The starting design is a 93-residue helical minibinder against a hemerythrin domain-containing protein from Propionibacteriaceae.

Target: MCEYCGCRQNPAIGQLMDEHDQLLTQIDAAQRALANGDGPALERCLAEFSALLTQHTGLEERGIFAAMVTADEFTETIEQLTEEHRSLDRVLARLDTTADDLADQLAEMARDLAEHIDKENNGIFPASVVSLHPQEWAIVEQAHAQQS

Starting binder: SDKELLEKLFEAAEEVVKNGIKNYKEYIYEELNIEEDEEREEFSREEKKKLKKLLLKRNGEEKDTYFIIFEAIVKSIVRENPKLRKIVRKALQ

Computed backbone of the complex, before any changes:
């Protein structure tokens, strides 16, 4: 959690951080479902995770990432984080729920997700609060208003 | 001196990141013993690249969350304070 900028109190960042918590909960639930041999629960967890990930990463890219790029702030980091979104998308799309090593694949995806989230929660989100001005925050607000 | 003030800025910014100091502007201006100012002026893209390079020499790794925040804080202060901005621009020469 960011301690020096009050990031979670910012409505747009707070929503994104809540979604991070949900994503981590959902991948953990998928890992538990697999360990319990609960195929229907596993499939539900992965479907919910995939849907939220797509919505979440799309919102980040249209909102706070676009705002940072417009401000010409940390654009190389934004490009890296965007590529990590695509990497997660590819891993999820290729996931074979009948694979012998599915538990290892889920664990790796969970670790990669947690590392990605850390860079956002404790890096780019605090940096945005410090760096962005009202005109760039308007980009974020518009994206979050249009998310439905 | 200009060099001493610049070093104090970097040390104060490092302390902010290390200890998660919530009111970082207040802390930094108090540590530097200078007046807060809000006369904002943006650095050019080339100046931003040179500043990042200068800060990397001090703090190592561009993609580290610690470095990202450190860079953001330094830029935030320098953009709004004409005295610090002048000193930093001189250091980028």
């Amino acid at each position: 959690m960011c301690e020096y900028c009050g990031c979670r109190q910012n409505p747009a960042i707070g929503q994104l951080m809540d979604e991070h918590d949900q994503l981590l909960t959902q991948i953990d639930a998928a890992q538990r479902a697999l360990a319990n041999g609960d195929g229907p629960a596993l499939e539900r967890c992965l479907a919910e995770f995939s849907a939220l990930l797509t919505q979440h990463t799309g919102l980040e890219e249209r909102g706070i990432f676009a705002a940072m790029v417009t401000a010409d702030e940390f654009t190389e980091t934004i490009e890296q984080l965007t590529e990590e979104h695509r990497s997660l998308d590819r891993v999820l799309a290729r996931l074979d729920t009948t694979a012998d090593d599915l538990a290892d694949q889920l664990a790796e995806m969970a670790r990669d997700l947690a590392e990605h989230i850390d860079k956002e929660n404790n890096g780019i989100f605090p940096a945005s609060v410090v760096s962005l001005h009202p005109q760039e925050w308007a980009i974020v607000e518009q994206a979050h208003a249009q998310q439905s | 001196s200009d060099k001493e003030l610049l070093e104090k800025l970097f040390e104060a910014a490092e302390e902010v990141v290390k200890n998660g100091i919530k009111n970082y502007k207040e802390y930094i201006y108090e540590e530097l013993n200078i007046e807060e100012d809000e006369e904002r002026e943006e650095f050019s893209r080339e100046e931003k690249k040179k500043l990042k390079k200068l800060l990397l020499k001090r703090n190592g790794e561009e993609k580290d969350t610690y470095f990202i925040i450190f860079e953001a804080i330094v830029k935030s202060i320098v953009r709004e304070n004409p005295k610090l901005r002048k000193i930093v621009r001189k250091a980028l020469q």

The binder's fourth helix forms most of the interface, with Ile68, Glu71 and Ala72 resting against the target's Phe74. Nearby, the binder's Arg45, Lys48, Lys75 and Arg79 form salt bridges with an acidic target loop containing Asp72 and Glu73.

All structures and binding outcomes here are predicted, not measured. Each mutant edits the template, the best binder so far, and is compared with it.

## Mutant 1

Does changing glutamate 71 to tryptophan weaken or strengthen association with the target?

Prediction: It weakens it greatly. Both side chains lie against the target's Phe74, so the contacts don't explain the loss. The indole may be too bulky here.

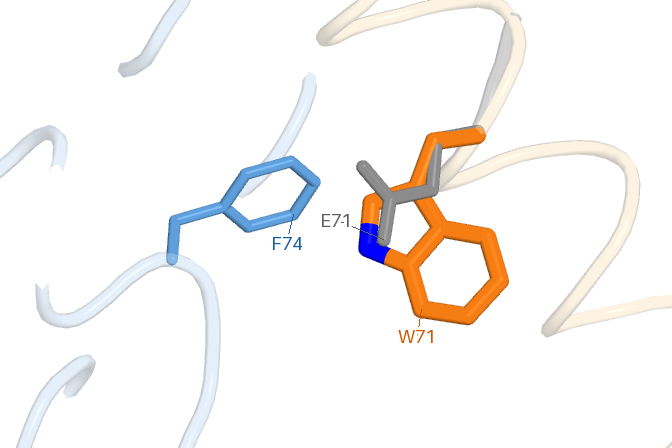
Glutamate 71 to tryptophan beside Phe74, with the old side chain gray, the new one orange and the target blue. Each close-up shows one of several predicted models, with close polar atoms joined by dashes; the text counts only contacts that most of the models share.

## Mutant 2

How do lysine 48 to arginine and isoleucine 68 to threonine affect the bound state?

Prediction: They destabilise it. In helix 3, Arg48 keeps the salt bridge to the target's Asp72 but loses the hydrogen bond to its backbone and the bridge to neighbouring Glu73. Thr68 offers the target's Phe74 less nonpolar surface. Either edit could be responsible.

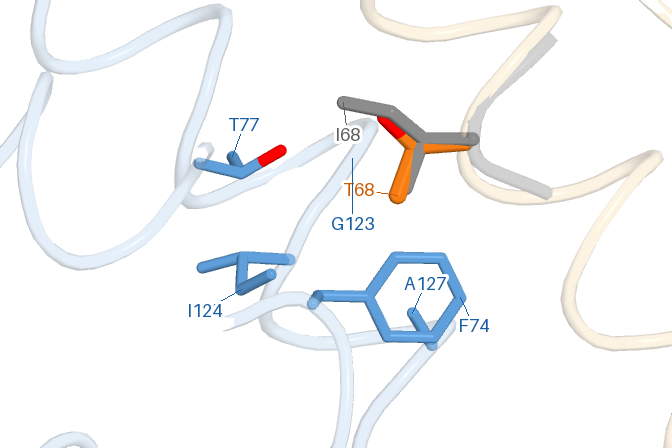
Isoleucine 68 to threonine, with the target's Phe74, Thr77 and Ile124.

## Mutant 3

Would the binder bind better or worse after serine 76 to glutamate and arginine 79 to tyrosine?

Prediction: Better, and this becomes the template. Ser76 only grazes the target's Val130, whereas the longer glutamate hydrogen-bonds to the target's His133. Tyr79 gives up the salt bridge to the target's Glu73. The new bond may outweigh that loss, though neither edit is tested alone.

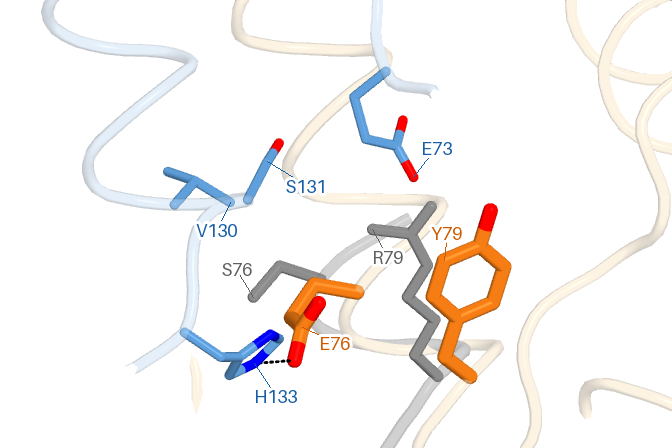
Serine 76 to glutamate and arginine 79 to tyrosine, with the target's Glu73 and His133.

## Mutant 4

Do tyrosine 24 to valine and glutamate 76 to lysine damage binding?

Prediction: They do, severely. In helix 2, the short valine loses tyrosine's contact with the target's Val130. Lys76 leans on that residue but drops the hydrogen bond to the target's His133. Both losses plausibly matter.

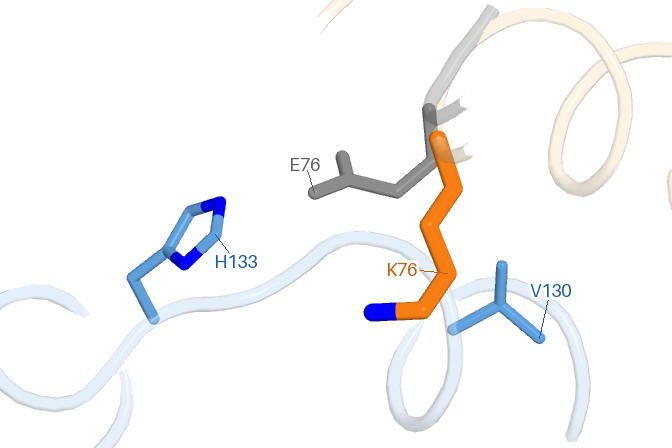
Glutamate 76 to lysine, with the target's Val130 and His133.

## Mutant 5

Would glycine 20 to valine make a stronger or weaker candidate?

Prediction: Much weaker, with no reliable binding pose. Gly20 sits in a loop, just brushing the target's Tyr4. The loop may need backbone angles that only glycine adopts easily, or lack room for a side chain.

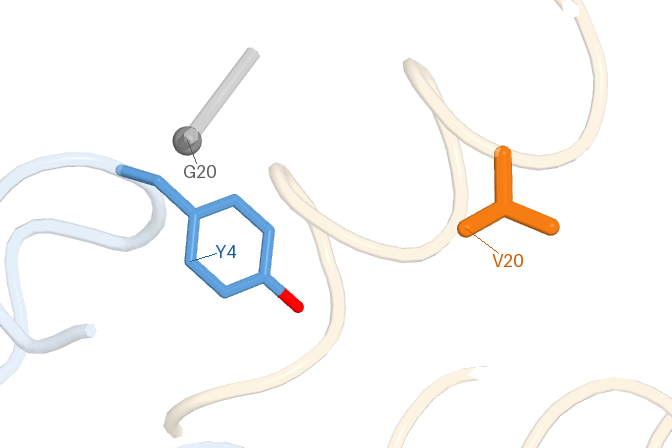
Glycine 20 to valine, overlaid on the template's pose near the target's Tyr4.

## Mutant 6

Does arginine 40 to serine improve recognition of the target?

Prediction: No, recognition worsens. This loop arginine only skims the target's His133, but with serine that contact disappears, as does the binder's Glu76 hydrogen bond to the histidine. Arginine may support that pairing indirectly.

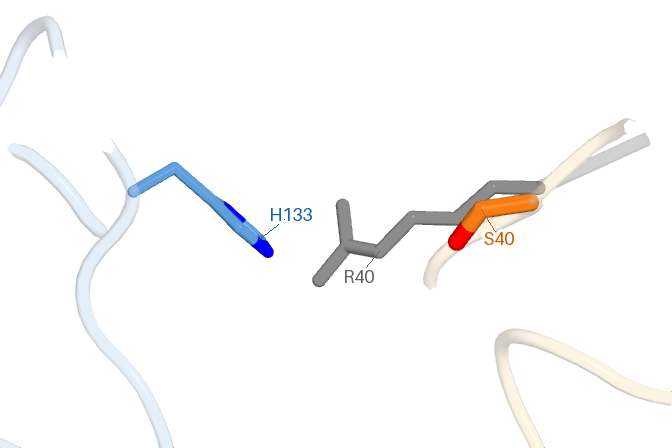
Arginine 40 to serine near the target's His133.

## Mutant 7

Do arginine 40 to glutamine and lysine 75 to glycine weaken or strengthen the association?

Prediction: They weaken it. Neither new residue holds a target contact. The Lys75 salt bridge to the target's Glu73 goes, as does the Lys48 bridge to the target's Asp72. Glycine may also loosen helix 4.

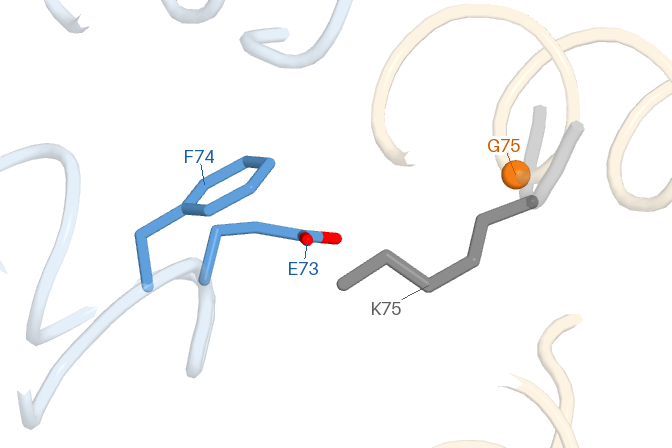
Lysine 75 to glycine, with the target's Glu73 and Phe74.

## Mutant 8

What do alanine 72 to serine and leucine 84 to phenylalanine do to the bound state?

Prediction: They destabilise it sharply, leaving no dependable pose. Ala72 nestles among the target's Phe74, Ala127 and Val130, a nonpolar setting that probably suits a hydroxyl poorly. Leu84, in helix 5, has no lasting target contact, but enlarging it could disturb the fold.

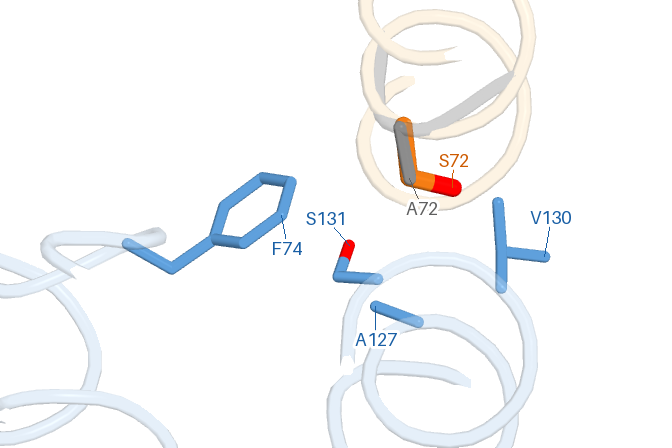
Alanine 72 to serine among the target's Phe74, Ala127 and Val130.

## Mutant 9

Would binding be better or worse after lysine 75 to tryptophan?

Prediction: Far worse, and the pose becomes uncertain. Tryptophan cannot replace lysine's salt bridge to the target's Glu73, and its bulk may crowd that loop.

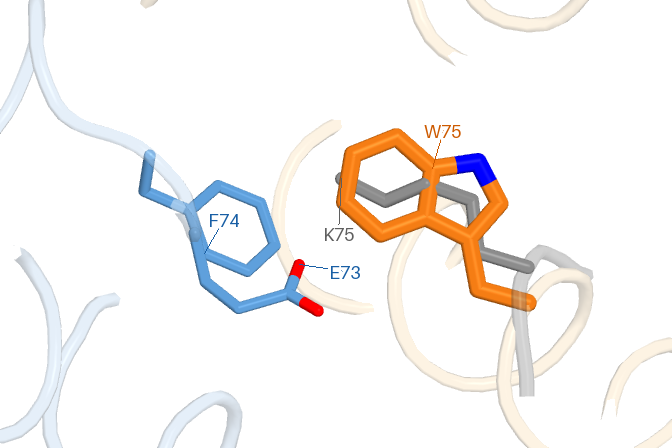
Lysine 75 to tryptophan beside the target's Glu73 and Phe74.

## Mutant 10

Does glycine 20 to isoleucine damage binding?

Prediction: It does, badly, and no convincing pose emerges. As with valine, a branched side chain seems ill suited to this loop near the target's Tyr4.

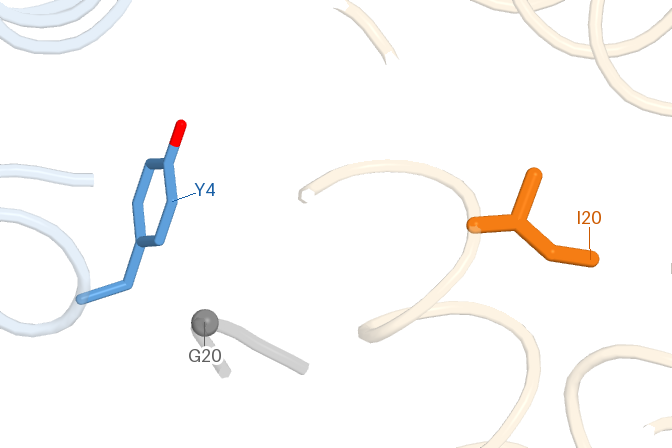
Glycine 20 to isoleucine, overlaid on the template's pose near the target's Tyr4.

## Mutant 11

Would glutamate 62 to aspartate make a stronger or weaker candidate?

Prediction: Stronger, and it becomes the template. This loop glutamate lies close to the target's Glu76, and the shorter aspartate withdraws, probably easing charge repulsion. The binder's Thr65 also gains a hydrogen bond to the target's Asp118, while its Tyr66 meets the target's Met1 and Asn122.

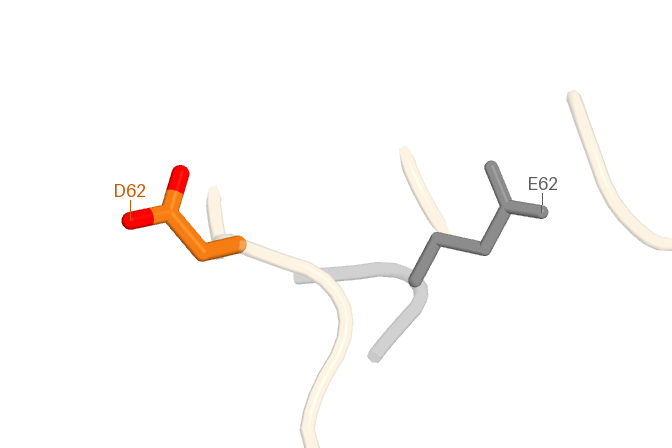
Glutamate 62 to aspartate, with the earlier binder overlaid on the new pose and no target residue near enough to draw.

## Mutant 12

Do lysine 22 to valine and isoleucine 69 to alanine improve recognition?

Prediction: No, it worsens. Loop residue 22 trades the target's Tyr4 and Cys5 for Cys2. Ile69 fits against the target's Tyr4 and Pro126, whereas alanine makes only glancing contacts. Lost nonpolar packing is a likely cause.

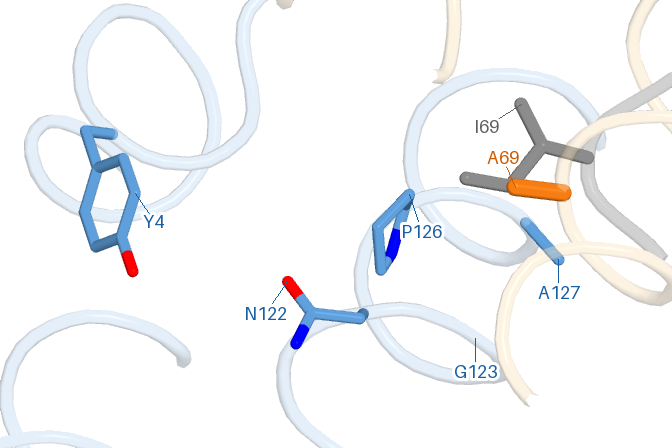
Isoleucine 69 to alanine, with the target's Tyr4 and Pro126.

## Mutant 13

Do glutamate 71 to tyrosine and glutamate 76 to methionine weaken or strengthen the association?

Prediction: They weaken it greatly, leaving no trustworthy pose. Tyrosine puts a large ring where glutamate meets the target's Phe74, and methionine lacks the carboxylate that bonds to the target's His133. Either could contribute.

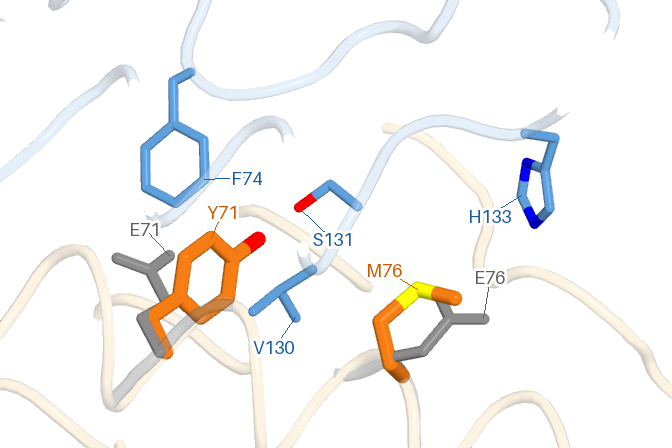
Glutamate 71 to tyrosine and glutamate 76 to methionine, with the target's Phe74 and His133.

## Mutant 14

How do phenylalanine 43 to leucine and threonine 65 to asparagine affect the bound state?

Prediction: They stabilise it, giving a new template. Loop residue 43 stays off the target in both forms. In helix 4, Asn65 keeps threonine's hydrogen bond to the target's Asp118 and contact with Asn122, and adds the adjacent Gly123. A few contacts elsewhere lapse, and neither edit can be credited alone.

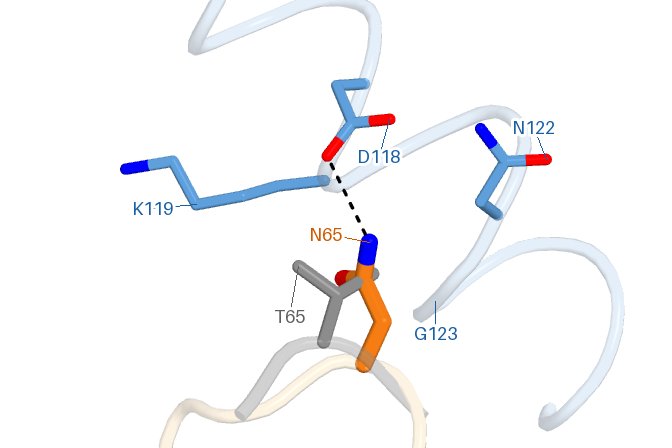
Threonine 65 to asparagine, with the target's Asp118, Asn122 and Gly123.

## Mutant 15

Would binding be better or worse after valine 17 to methionine and asparagine 65 to glycine?

Prediction: Worse. In helix 1, residue 17 merely shifts a faint contact from the target's Met1 to Tyr4. Gly65 loses the hydrogen bond to the target's Asp118 and most of its packing, which seems the likelier cause.

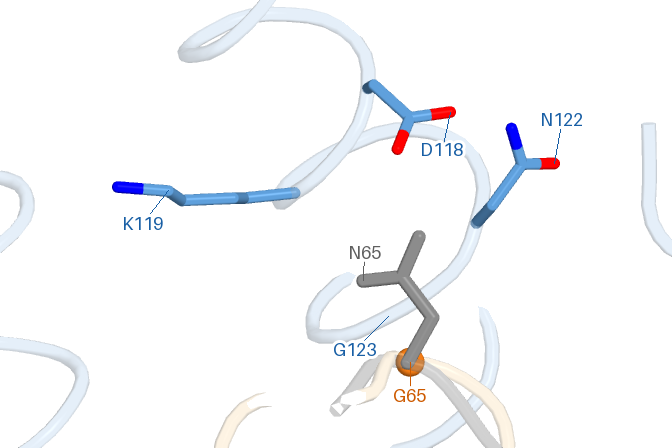
Asparagine 65 to glycine, with the target's Asp118, Asn122 and Gly123.

## Mutant 16

Do valine 17 to methionine and glutamate 76 to leucine damage binding?

Prediction: They do, severely. Met17 settles against the target's Tyr4 and Leu76 against its Val130, but the bond to the target's His133 is lost, as is the binder's Tyr24 contact with Val130. The added nonpolar contacts apparently cannot compensate.

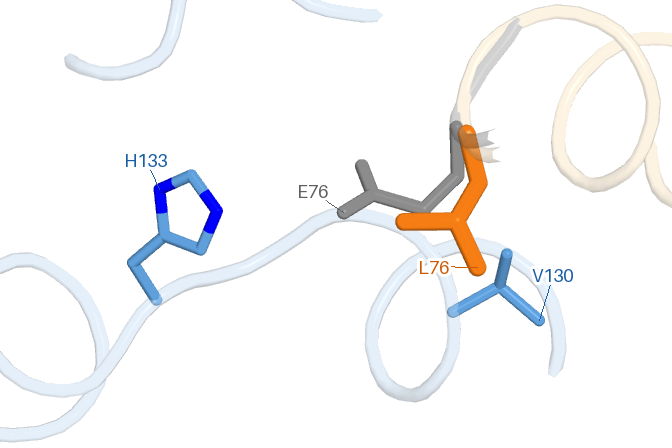
Glutamate 76 to leucine, with the target's Val130 and His133.

## Mutant 17

On the current template, would glutamate 71 to tryptophan make a stronger or weaker candidate?

Prediction: Weaker. Tryptophan still meets the target's Phe74, and the binder's Lys75 gains a hydrogen bond to the target's Ser131. However, the binder's Lys48 and Glu76 lose their links to the target's Glu73 and His133, respectively, suggesting that the ring shifts the interface.

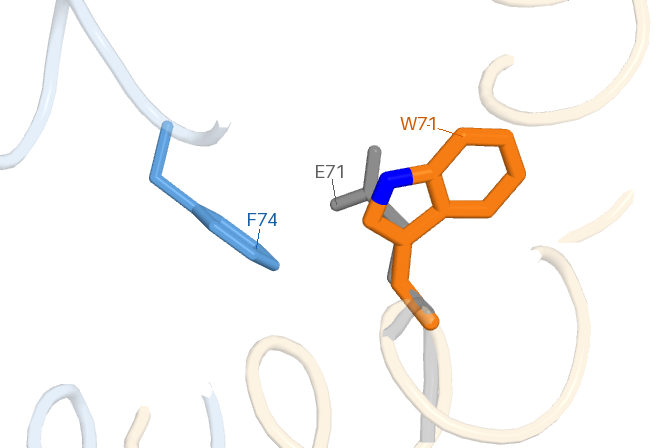
Glutamate 71 to tryptophan against the target's Phe74.

## Mutant 18

Do lysine 48 to tyrosine and glutamate 71 to phenylalanine improve recognition?

Prediction: No, it worsens greatly. Tyr48 hydrogen-bonds to the target's Glu73 but forfeits both salt bridges and the backbone bond to the target's Asp72. Phe71 keeps contact with the target's Phe74, while the binder's Glu76 ends up near the like-charged Glu73. The acidic loop seems poorly matched.

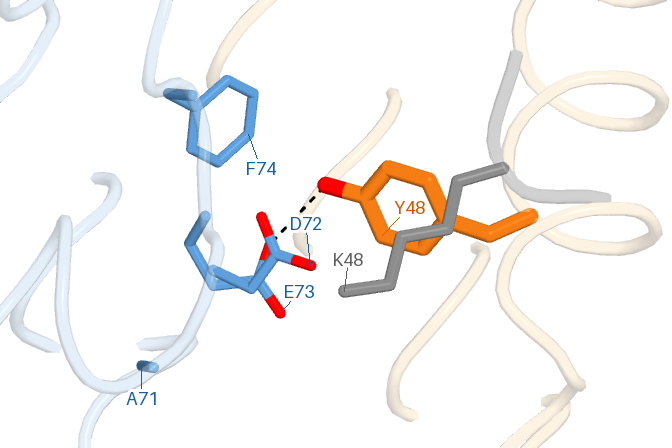
Lysine 48 to tyrosine, with the target's Asp72 and Glu73.

## What the target wants

The best design is mutant 14, predicted to bind far better than the start, with a confidently modelled interface. It carries phenylalanine 43 to leucine, glutamate 62 to aspartate, threonine 65 to asparagine, serine 76 to glutamate and arginine 79 to tyrosine.

Final binder: SDKELLEKLFEAAEEVVKNGIKNYKEYIYEELNIEEDEEREELSREEKKKLKKLLLKRNGEDKDNYFIIFEAIVKEIVYENPKLRKIVRKALQ

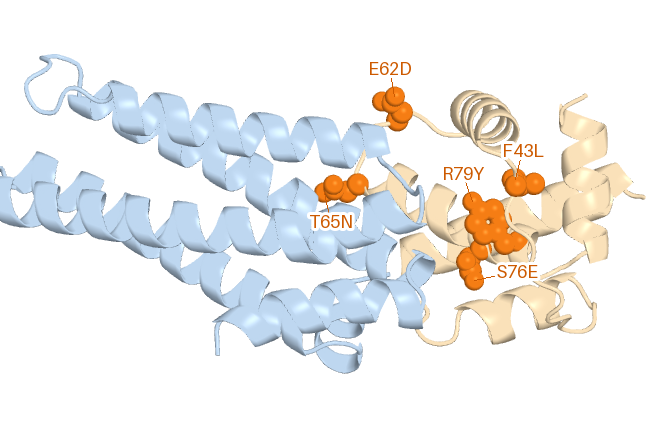
The final complex, with the target pale blue, the binder pale orange and side chains changed from the start as orange spheres.

The predictions favor a nonpolar centre, with the binder's Ile68, Ile69, small Ala72 and Tyr24 covering the target's Phe74, Pro126, Ala127 and Val130. Around it, they favor lysines at binder positions 48 and 75 facing the acidic loop, Glu76 bonding to the target's His133, and Asn65 bonding to the target's Asp118. Much of this evidence comes from paired edits.

They also favor keeping the binder's Gly20 and Arg40, and shortening its residue 62 to aspartate, away from the target's Glu76. They disfavor branched side chains at binder position 20, tryptophan at 75, and aromatic rings at 71, however inviting the target's Phe74 looks.